The starting design is a 74-residue minibinder against a VOC domain-containing protein from Sphingomonadaceae. Two helices lie across the target's strands and an adjoining loop, while an acidic tail ending in phenylalanines reaches in among aromatic side chains.

Target sequence: MLQQAKQRIDHLAIIVRSENFEAYVEKFSKILGVSFEDSIYAEDAGVRAALSWDSGLEIIAPLREEGRYWDRIQRFGEGCTVLVFGVDDIDEATARANNMGIATREWRFDPSYPWLRRFRSFRETKVEAFPPDFVMELTFSEIVPREPGDPEEMACALIEPLAS

Starting binder: MKLTKEEAYDLIEKYEDLINALIRKLRKNGFNDPELLAQLEEAKAKQAEARRYYRRNFYPDGFDEDDLEDFFFF

Backbone model:
Amino acid sequence: MLQQAKQRIDHLAIIVRSENFEAYVEKFSKILGVSFEDSIYAEDAGVRAALSWDSGLEIIAPLREEGRYWDRIQRFGEGCTVLVFGVDDIDEATARANNMGIATREWRFDPSYPWLRRFRSFRETKVEAFPPDFVMELTFSEIVPREPGDPEEMACALIEPLAS
Amino acid sequence: MKLTKEEAYDLIEKYEDLINALIRKLRKNGFNDPELLAQLEEAKAKQAEARRYYRRNFYPDGFDEDDLEDFFFF
């Protein structure tokens, strides 16, 4: 059963080249004794992912030779790329970072991704605490697993229509 | 044919299950199987179509093109 990370590491994202994706998913699964859900394709964002929801490991790969994930591999190689830190209150954590002069940006999620349905709430905020040549990115998360009896709709920063 | 929001989402999940099953089969058998690889690519394309249908019909004004460039999968 998934549990919400509170003031501790929620998960770690590892970026790999597309041709190595299946091999790394298998290798980590065997070495660590964990399973991955590797059906997550964000074709329009140019990325694929495999998540081990219980162990806190995410493996990502670019689908194309362009874009953010491709560029990170070209610059830094394969490896750990994002530390996702689970916080008690993401609005409070964001305010703390902003009060220090640190820019933040909440991730917006495409509601058509089926993995979102696993959660009552799924919020992540990029924390721009490091210079561009620092290999690690930091993200705050407030990710709350769905429980029996929870409403079908979830709280997350979905893509919404522009105000008219 | 028009689908309800729940039916469209169920279609996306069906293709997700198929993609997972194909990946497990490719991984378990240890062979480069061109037919299974072609089935996987078709399943991915069908899921993408279903996701586009879902977004277009139930979130018609929901995507800021600038935000799409910033989508990260974590």

All structures and binding changes described here are computed predictions, not observations.

On helix 1, binder D10 and E13 pair with target R117. On helix 2, binder R51 and R55 pair with target D44 and D110. Each trial modifies the running best, initially this design, and its substitutions are carried forward only where stated.

Trial 1, E13Y, replaces a glutamate that rests on target P114 and pairs with R117. In this model, it appears to leave the binder worse at binding. No reliable pose emerges, but the lost charge pairing is a plausible cause.

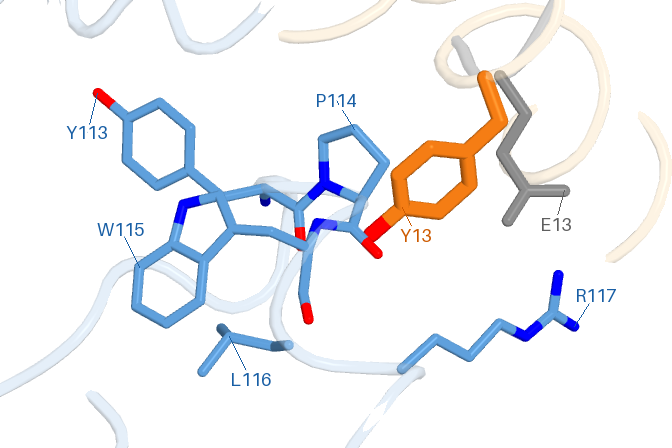
E13Y laid onto the earlier pose near target P114 and R117, with the old side chain gray, the new one orange and target residues blue. Throughout, dashed lines are the polar contacts of just the one model drawn; the text goes by what most predictions agree on, which may be fewer bonds.

Trial 2 combines R55L, D70E and F73V. R55 pairs with target D44 and D110, D70 pairs with target R105, and F73 nestles against target I40, V47, A49 and W115. One would expect the variant to bind about as tightly as the running best. L55 trades its salt bridges for contact with target S112, E70 keeps its partner, and V73 moves to target Y69 and W107. Gains and losses may cancel.

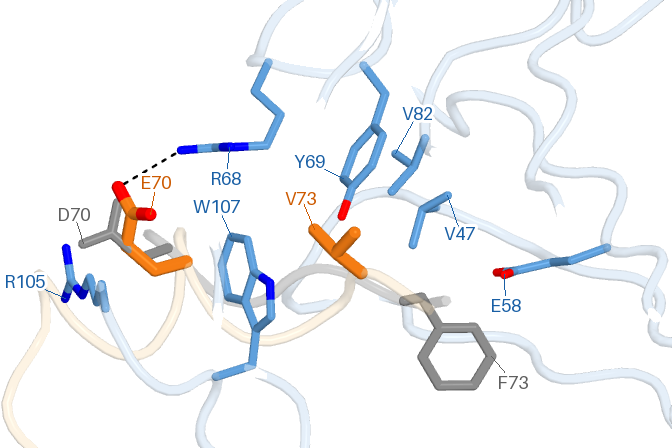
F73V and D70E near target Y69, R105 and W107.

Trial 3 joins E13Y to the tail substitutions D67G and L68I. E13 pairs with target R117, D67 lies against target R108, and L68 grazes target I159. When these are introduced, predicted binding declines. The pose is uncertain, and E13Y alone could account for the drop.

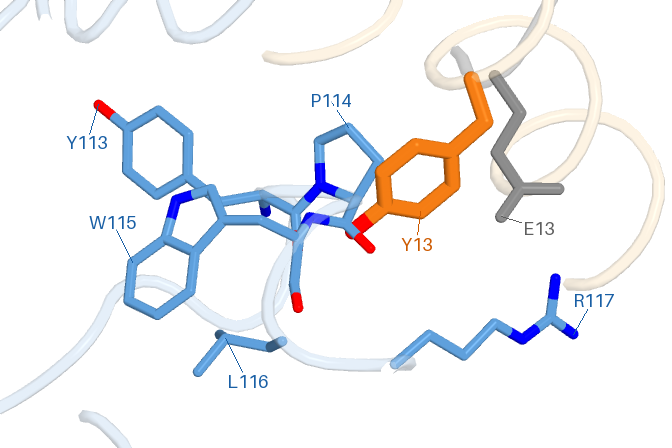
E13Y laid onto the earlier pose beside target Y113 through R117.

Trial 4, F31W, enlarges a binder loop residue with no lasting target contact. It is worth a look because it greatly improves predicted binding, and it becomes the running best. W31 lies against target E22, while binder Y9 gains contact with target Y113 and a hydrogen bond to the L116 backbone. The larger indole may reach a surface that phenylalanine cannot, settling helix 1, although some contacts elsewhere are lost.

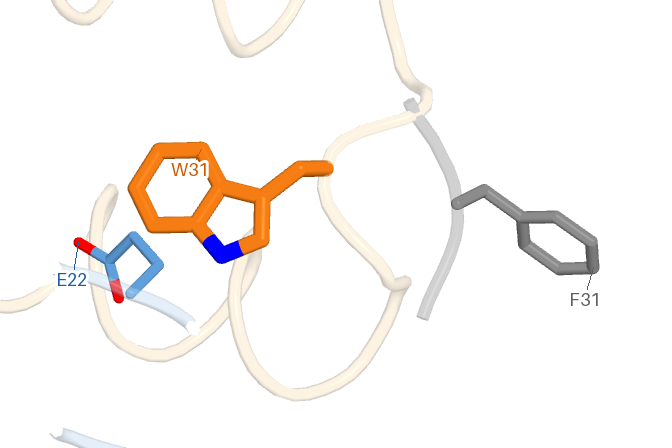
F31W beside target E22, with the old binder laid onto the new pose.

Trial 5 makes R24H, D61R and D64L. R24, on helix 1, has no stable partner, D61 rests on target L162, and D64 brushes the same target loop. The model expects binding to fall sharply. Without a dependable pose, the cause is unclear, though making the binder's loop less acidic may contribute.

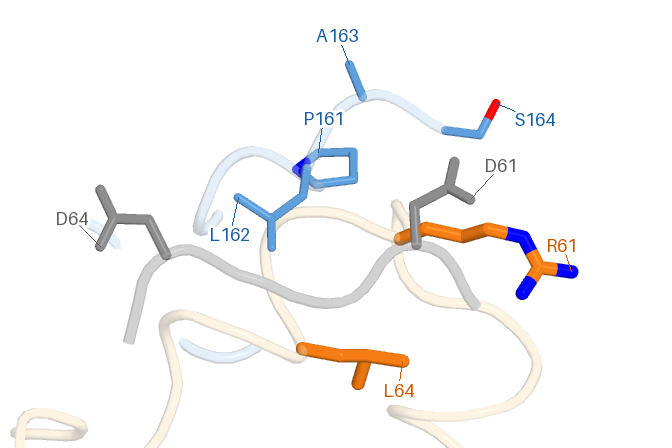
D61R and D64L laid onto the earlier pose near target P161 through S164.

Trial 6, E6Q, neutralizes a helix 1 glutamate close to the similarly charged target E152. In this model, the binder appears far worse at binding. Relieving repulsion would ordinarily help, and there is no trustworthy pose to explain the result.

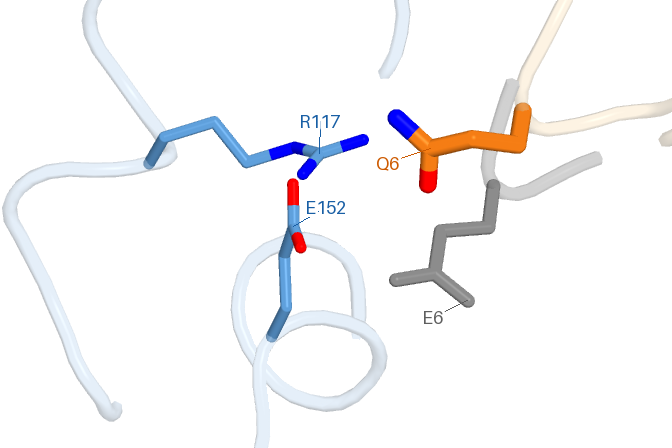
E6Q near target R117 and E152.

Trial 7 combines E16Y, K44F and F74K. E16 touches target P114, K44 has no steady partner, and F74 rests on target H11, with backbone hydrogen bonds to H11 and E58. One would expect about the same affinity as the running best. Y16 hydrogen-bonds to target E37, F44 meets target Y41, and K74 shifts to target W107. New packing along the helices may offset the terminal residue's lost bonds.

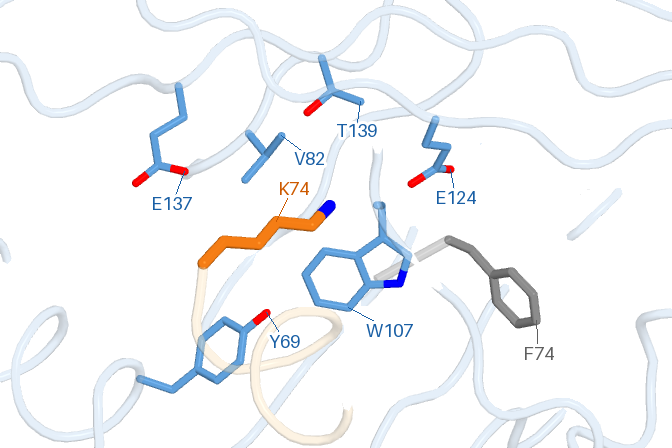
F74K near target W107 and E124, with the old binder laid onto the new pose.

Trial 8 makes Y9L, R55Y and D61H. Y9 hydrogen-bonds to the backbone of target Y113, L116 and R117, R55 pairs with target D44 and D110, and D61 touches target L162. With these introduced, predicted binding declines steeply. L9 retains only part of the tyrosine's contacts, Y55 hydrogen-bonds to target D110 and S112 without salt bridges, and H61 stays on target L162. Since R55L was tolerated in combination, losing the Y9 hydroxyl is a reasonable suspect, though it is not isolated.

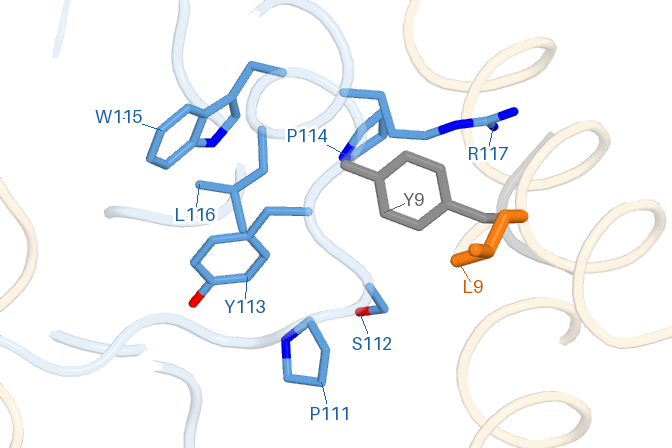
Y9L against the target loop from P111 to R117.

Trial 9, D10W, replaces a helix 1 aspartate paired with target R117. It merits attention because it severely impairs modelled binding. W10 finds no steady contact, and binder Y9 loses its bond to target L116. The salt bridge probably helps hold this end of the helix against the target loop.

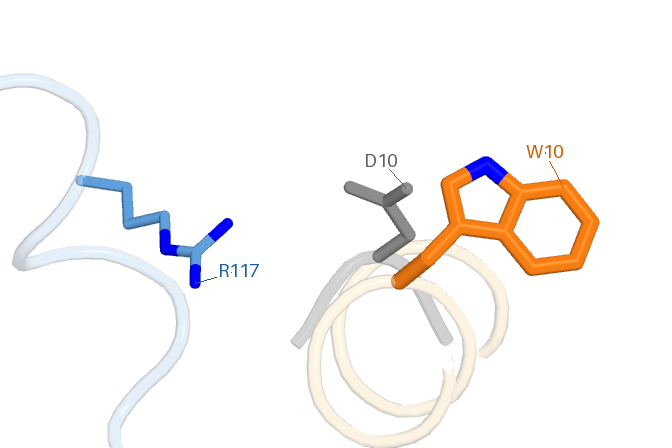
D10W beside target R117.

Trial 10, F74Y, adds a hydroxyl to the terminal ring, which rests on target H11. The model expects binding to fall a long way. Y74 hydrogen-bonds to target R68 and touches I60, Y69, V82 and W107, but loses the backbone bond to target E58. Accommodating the hydroxyl may displace the terminus, at a cost that broader contact does not repay.

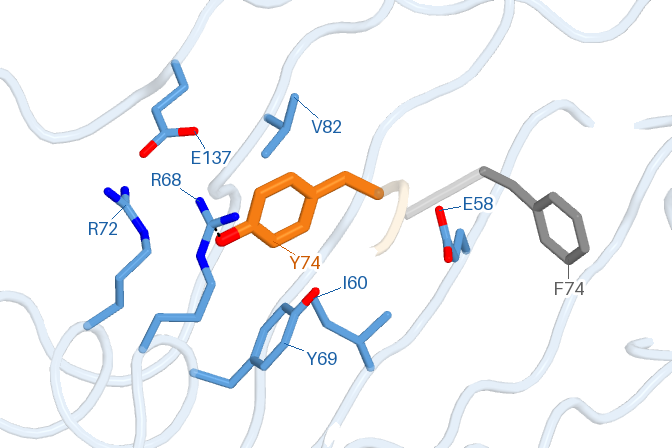
F74Y near target E58, R68 and Y69, with the old binder laid onto the new pose.

Trial 11 takes F73V alone, shrinking a residue that now lies against target E58 and Y69. In this model, it appears to leave the binder better at binding, and it joins F31W in the running best. V73 contacts target W107, and binder F72 gains a backbone hydrogen bond to target Y69. A smaller side chain may ease crowding in the tail, a benefit perhaps masked in trial 2.

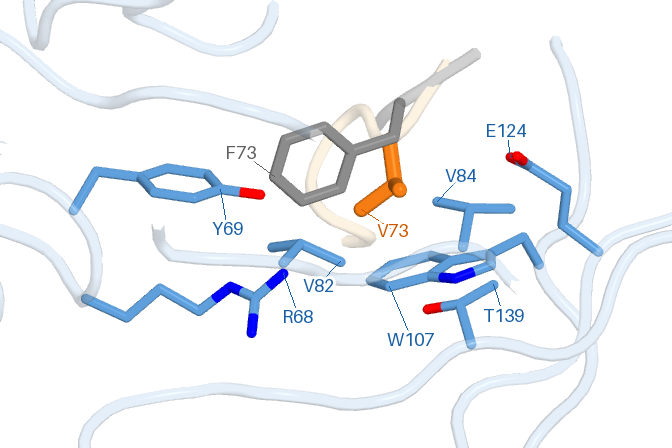
F73V near target Y69, V84 and W107.

Trial 12, F71Y, alters a tail ring lying against target R68, Y69 and W107. One would expect this variant to bind far more weakly than the running best. Y71 relocates to target R108, D110 and I159, while binder Y9 loses its packing against target Y113 and its bond to L116. The cost may come from rearranging this particular tail more than from tyrosine itself.

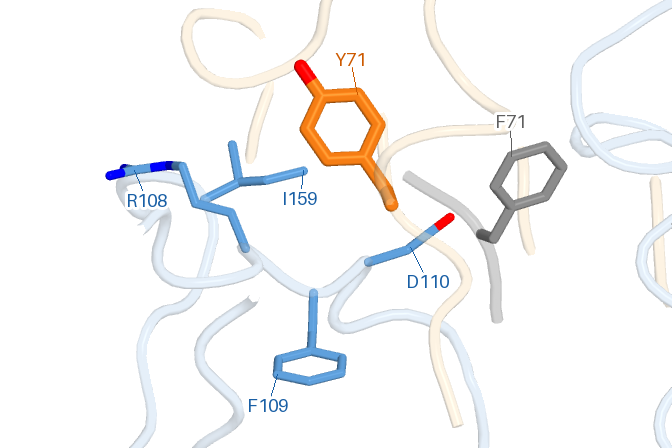
F71Y near target R108, D110 and I159, with the old binder laid onto the new pose.

Trial 13 combines E13I, D70R and F74Y. E13 and D70 pair with target R117 and R105 respectively, and F74 now sits among target L51, W53, W115 and F122. When all three go in, computed binding declines sharply. I13 keeps only nonpolar contact, R70 faces the like charge of target R105, and Y74 leaves its pocket for target Y69. Each could hurt, and F74Y already did alone.

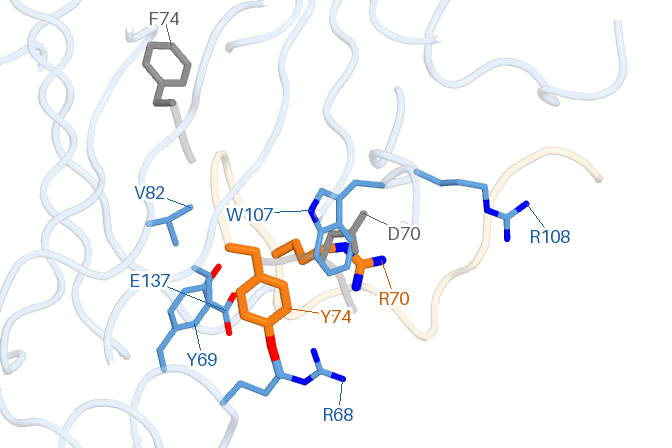
F74Y and D70R near target Y69, W107 and R108, with the old binder laid onto the new pose.

Trial 14 makes R27E, D61M and F63L. R27 pairs with target E22 and D38, D61 touches target S164, and F63 lies across target P111 and I159 through P161. The set is notable for badly impairing predicted binding. The pose is unresolved, but an acid facing acidic target residues would plausibly be repelled.

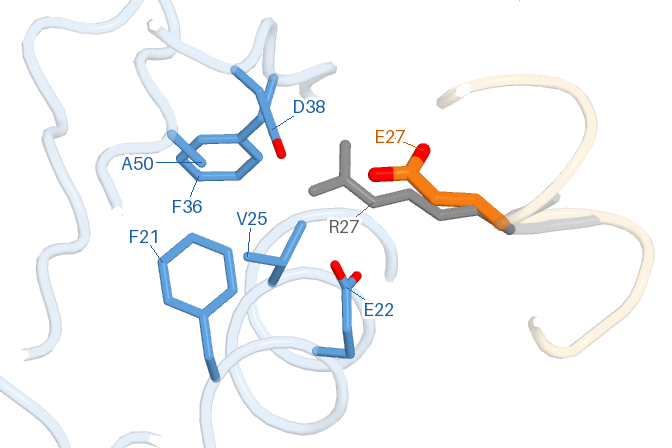
R27E laid onto the earlier pose near target E22 and D38.

Trial 15 combines F63Y, D67N and F71M. F63 and D67 both touch target I159, while F71 meets target R68, Y69 and W107. The model expects binding to fall. Y63 retains only target I159, N67 hydrogen-bonds to target R105, and M71 moves to target F109, Y113 and I159. Altered aromatic packing may be responsible, but no substitution can be singled out.

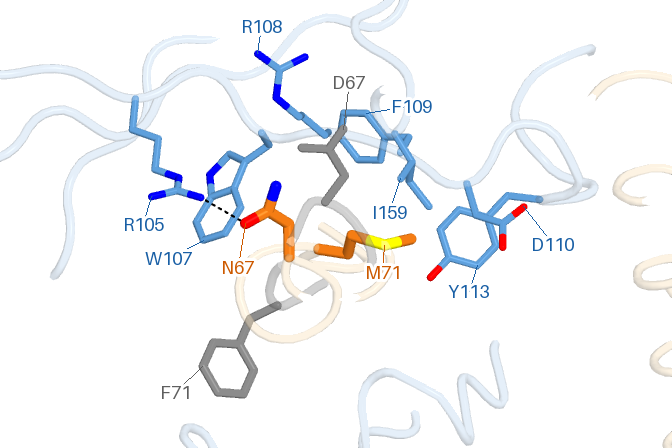
F71M and D67N near target R105, F109 and I159.

Trial 16 makes E16Q, I23T and F72K. On helix 1, E16 touches target P114 and I23 touches target D38, while F72 rests on target Y41 and A49. In this model, the binder appears better at binding, and all three enter the running best. Q16 hydrogen-bonds to the backbone of target S39, which T23 also touches. K72 lies along target W107 and F109, pairs with E124 and bonds backbone to backbone with R108. Lysine seems suited to an aromatic surface ending in an acid, but the credit cannot be divided.

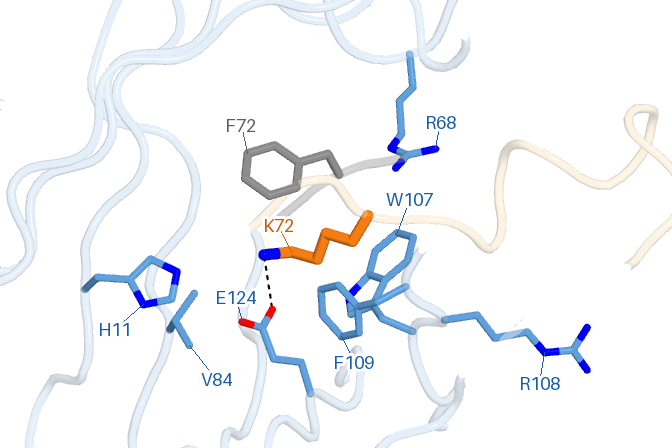
F72K near target W107, F109 and E124.

Trial 17, E69L, replaces a tail glutamate that only skims target R105 and W107. One would expect the variant to bind about as tightly as the running best. L69 merely brushes target G67 and R68, suggesting a peripheral position.

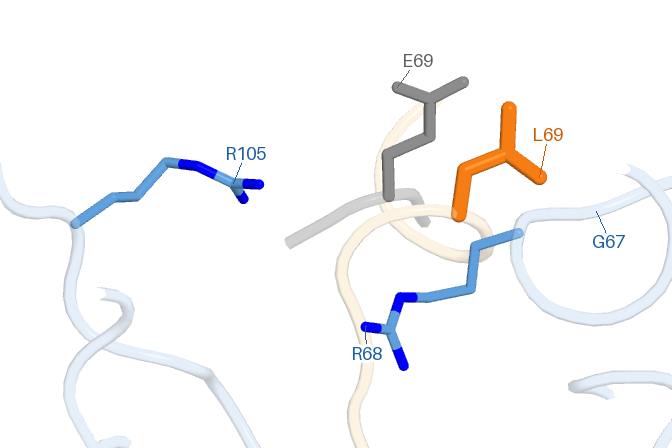
E69L near target G67, R68 and R105.

Trial 18 repeats F71Y, with F71 now against target R108 and I159 and its backbone bonded to target R68. When it is introduced, predicted binding holds steady. Y71 keeps the contacts with target R68 and R108. Unlike in trial 12, the ring keeps largely the same neighbors, which may explain the tolerance.

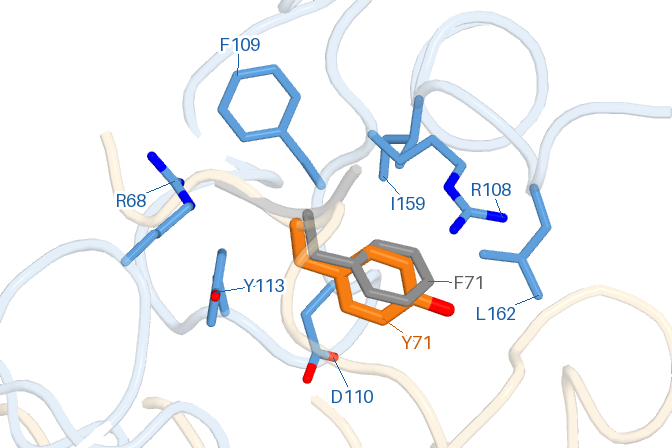
F71Y near target R68, R108 and I159.

Trial 19 combines R27K, F63M and E65R. R27 pairs with target E22, F63 touches target I159, and E65 grazes target L162. The set is of interest because it hardly moves predicted binding. K27 loses the salt bridge, M63 settles on target D110 and P111, and R65 only just reaches target D44. A new pairing of binder D67 with target R108 may compensate.

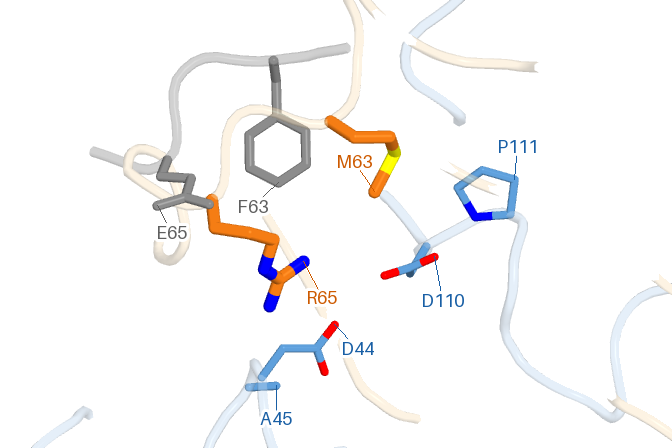
F63M and E65R near target D44, D110 and P111, with the old binder laid onto the new pose.

The overall best is the trial 16 design, carrying E16Q, I23T, F31W, F72K and F73V. It is predicted to bind far better than the start, with a confidently modelled interface.

Final binder: MKLTKEEAYDLIEKYQDLINALTRKLRKNGWNDPELLAQLEEAKAKQAEARRYYRRNFYPDGFDEDDLEDFKVF

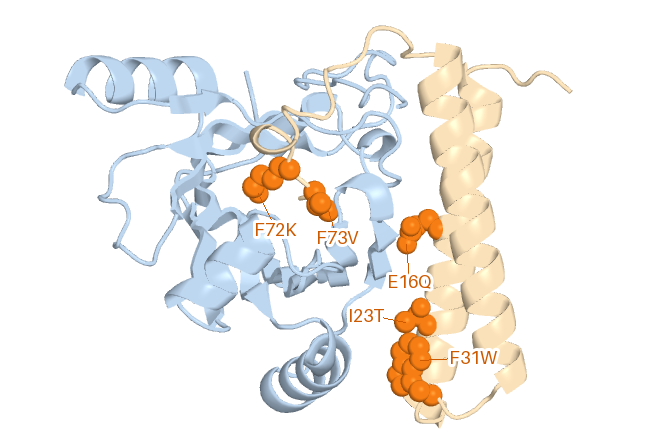
The final complex, with the target pale blue, the binder pale orange and the substituted side chains as orange spheres.

The predictions favor a binder that grips the target loop around P114 and R117 with tyrosine at position 9 and acids at 10 and 13, and that reaches target E22 with tryptophan at 31. Arginines at 51 and 55 complement target D44 and D110, though 55 shows some latitude. In the tail, they favor compact valine at 73 and phenylalanine over tyrosine at 74. Lysine at 72 and neutral polar residues at 16 and 23 are favored as a group. Binder position 69 looks permissive, while tolerance at 71 depends on how the tail sits. The predictions argue against bulky replacements for the acids facing target R117, against E6Q and F74Y, and, less certainly, against charge reversals at binder positions 27 and 70.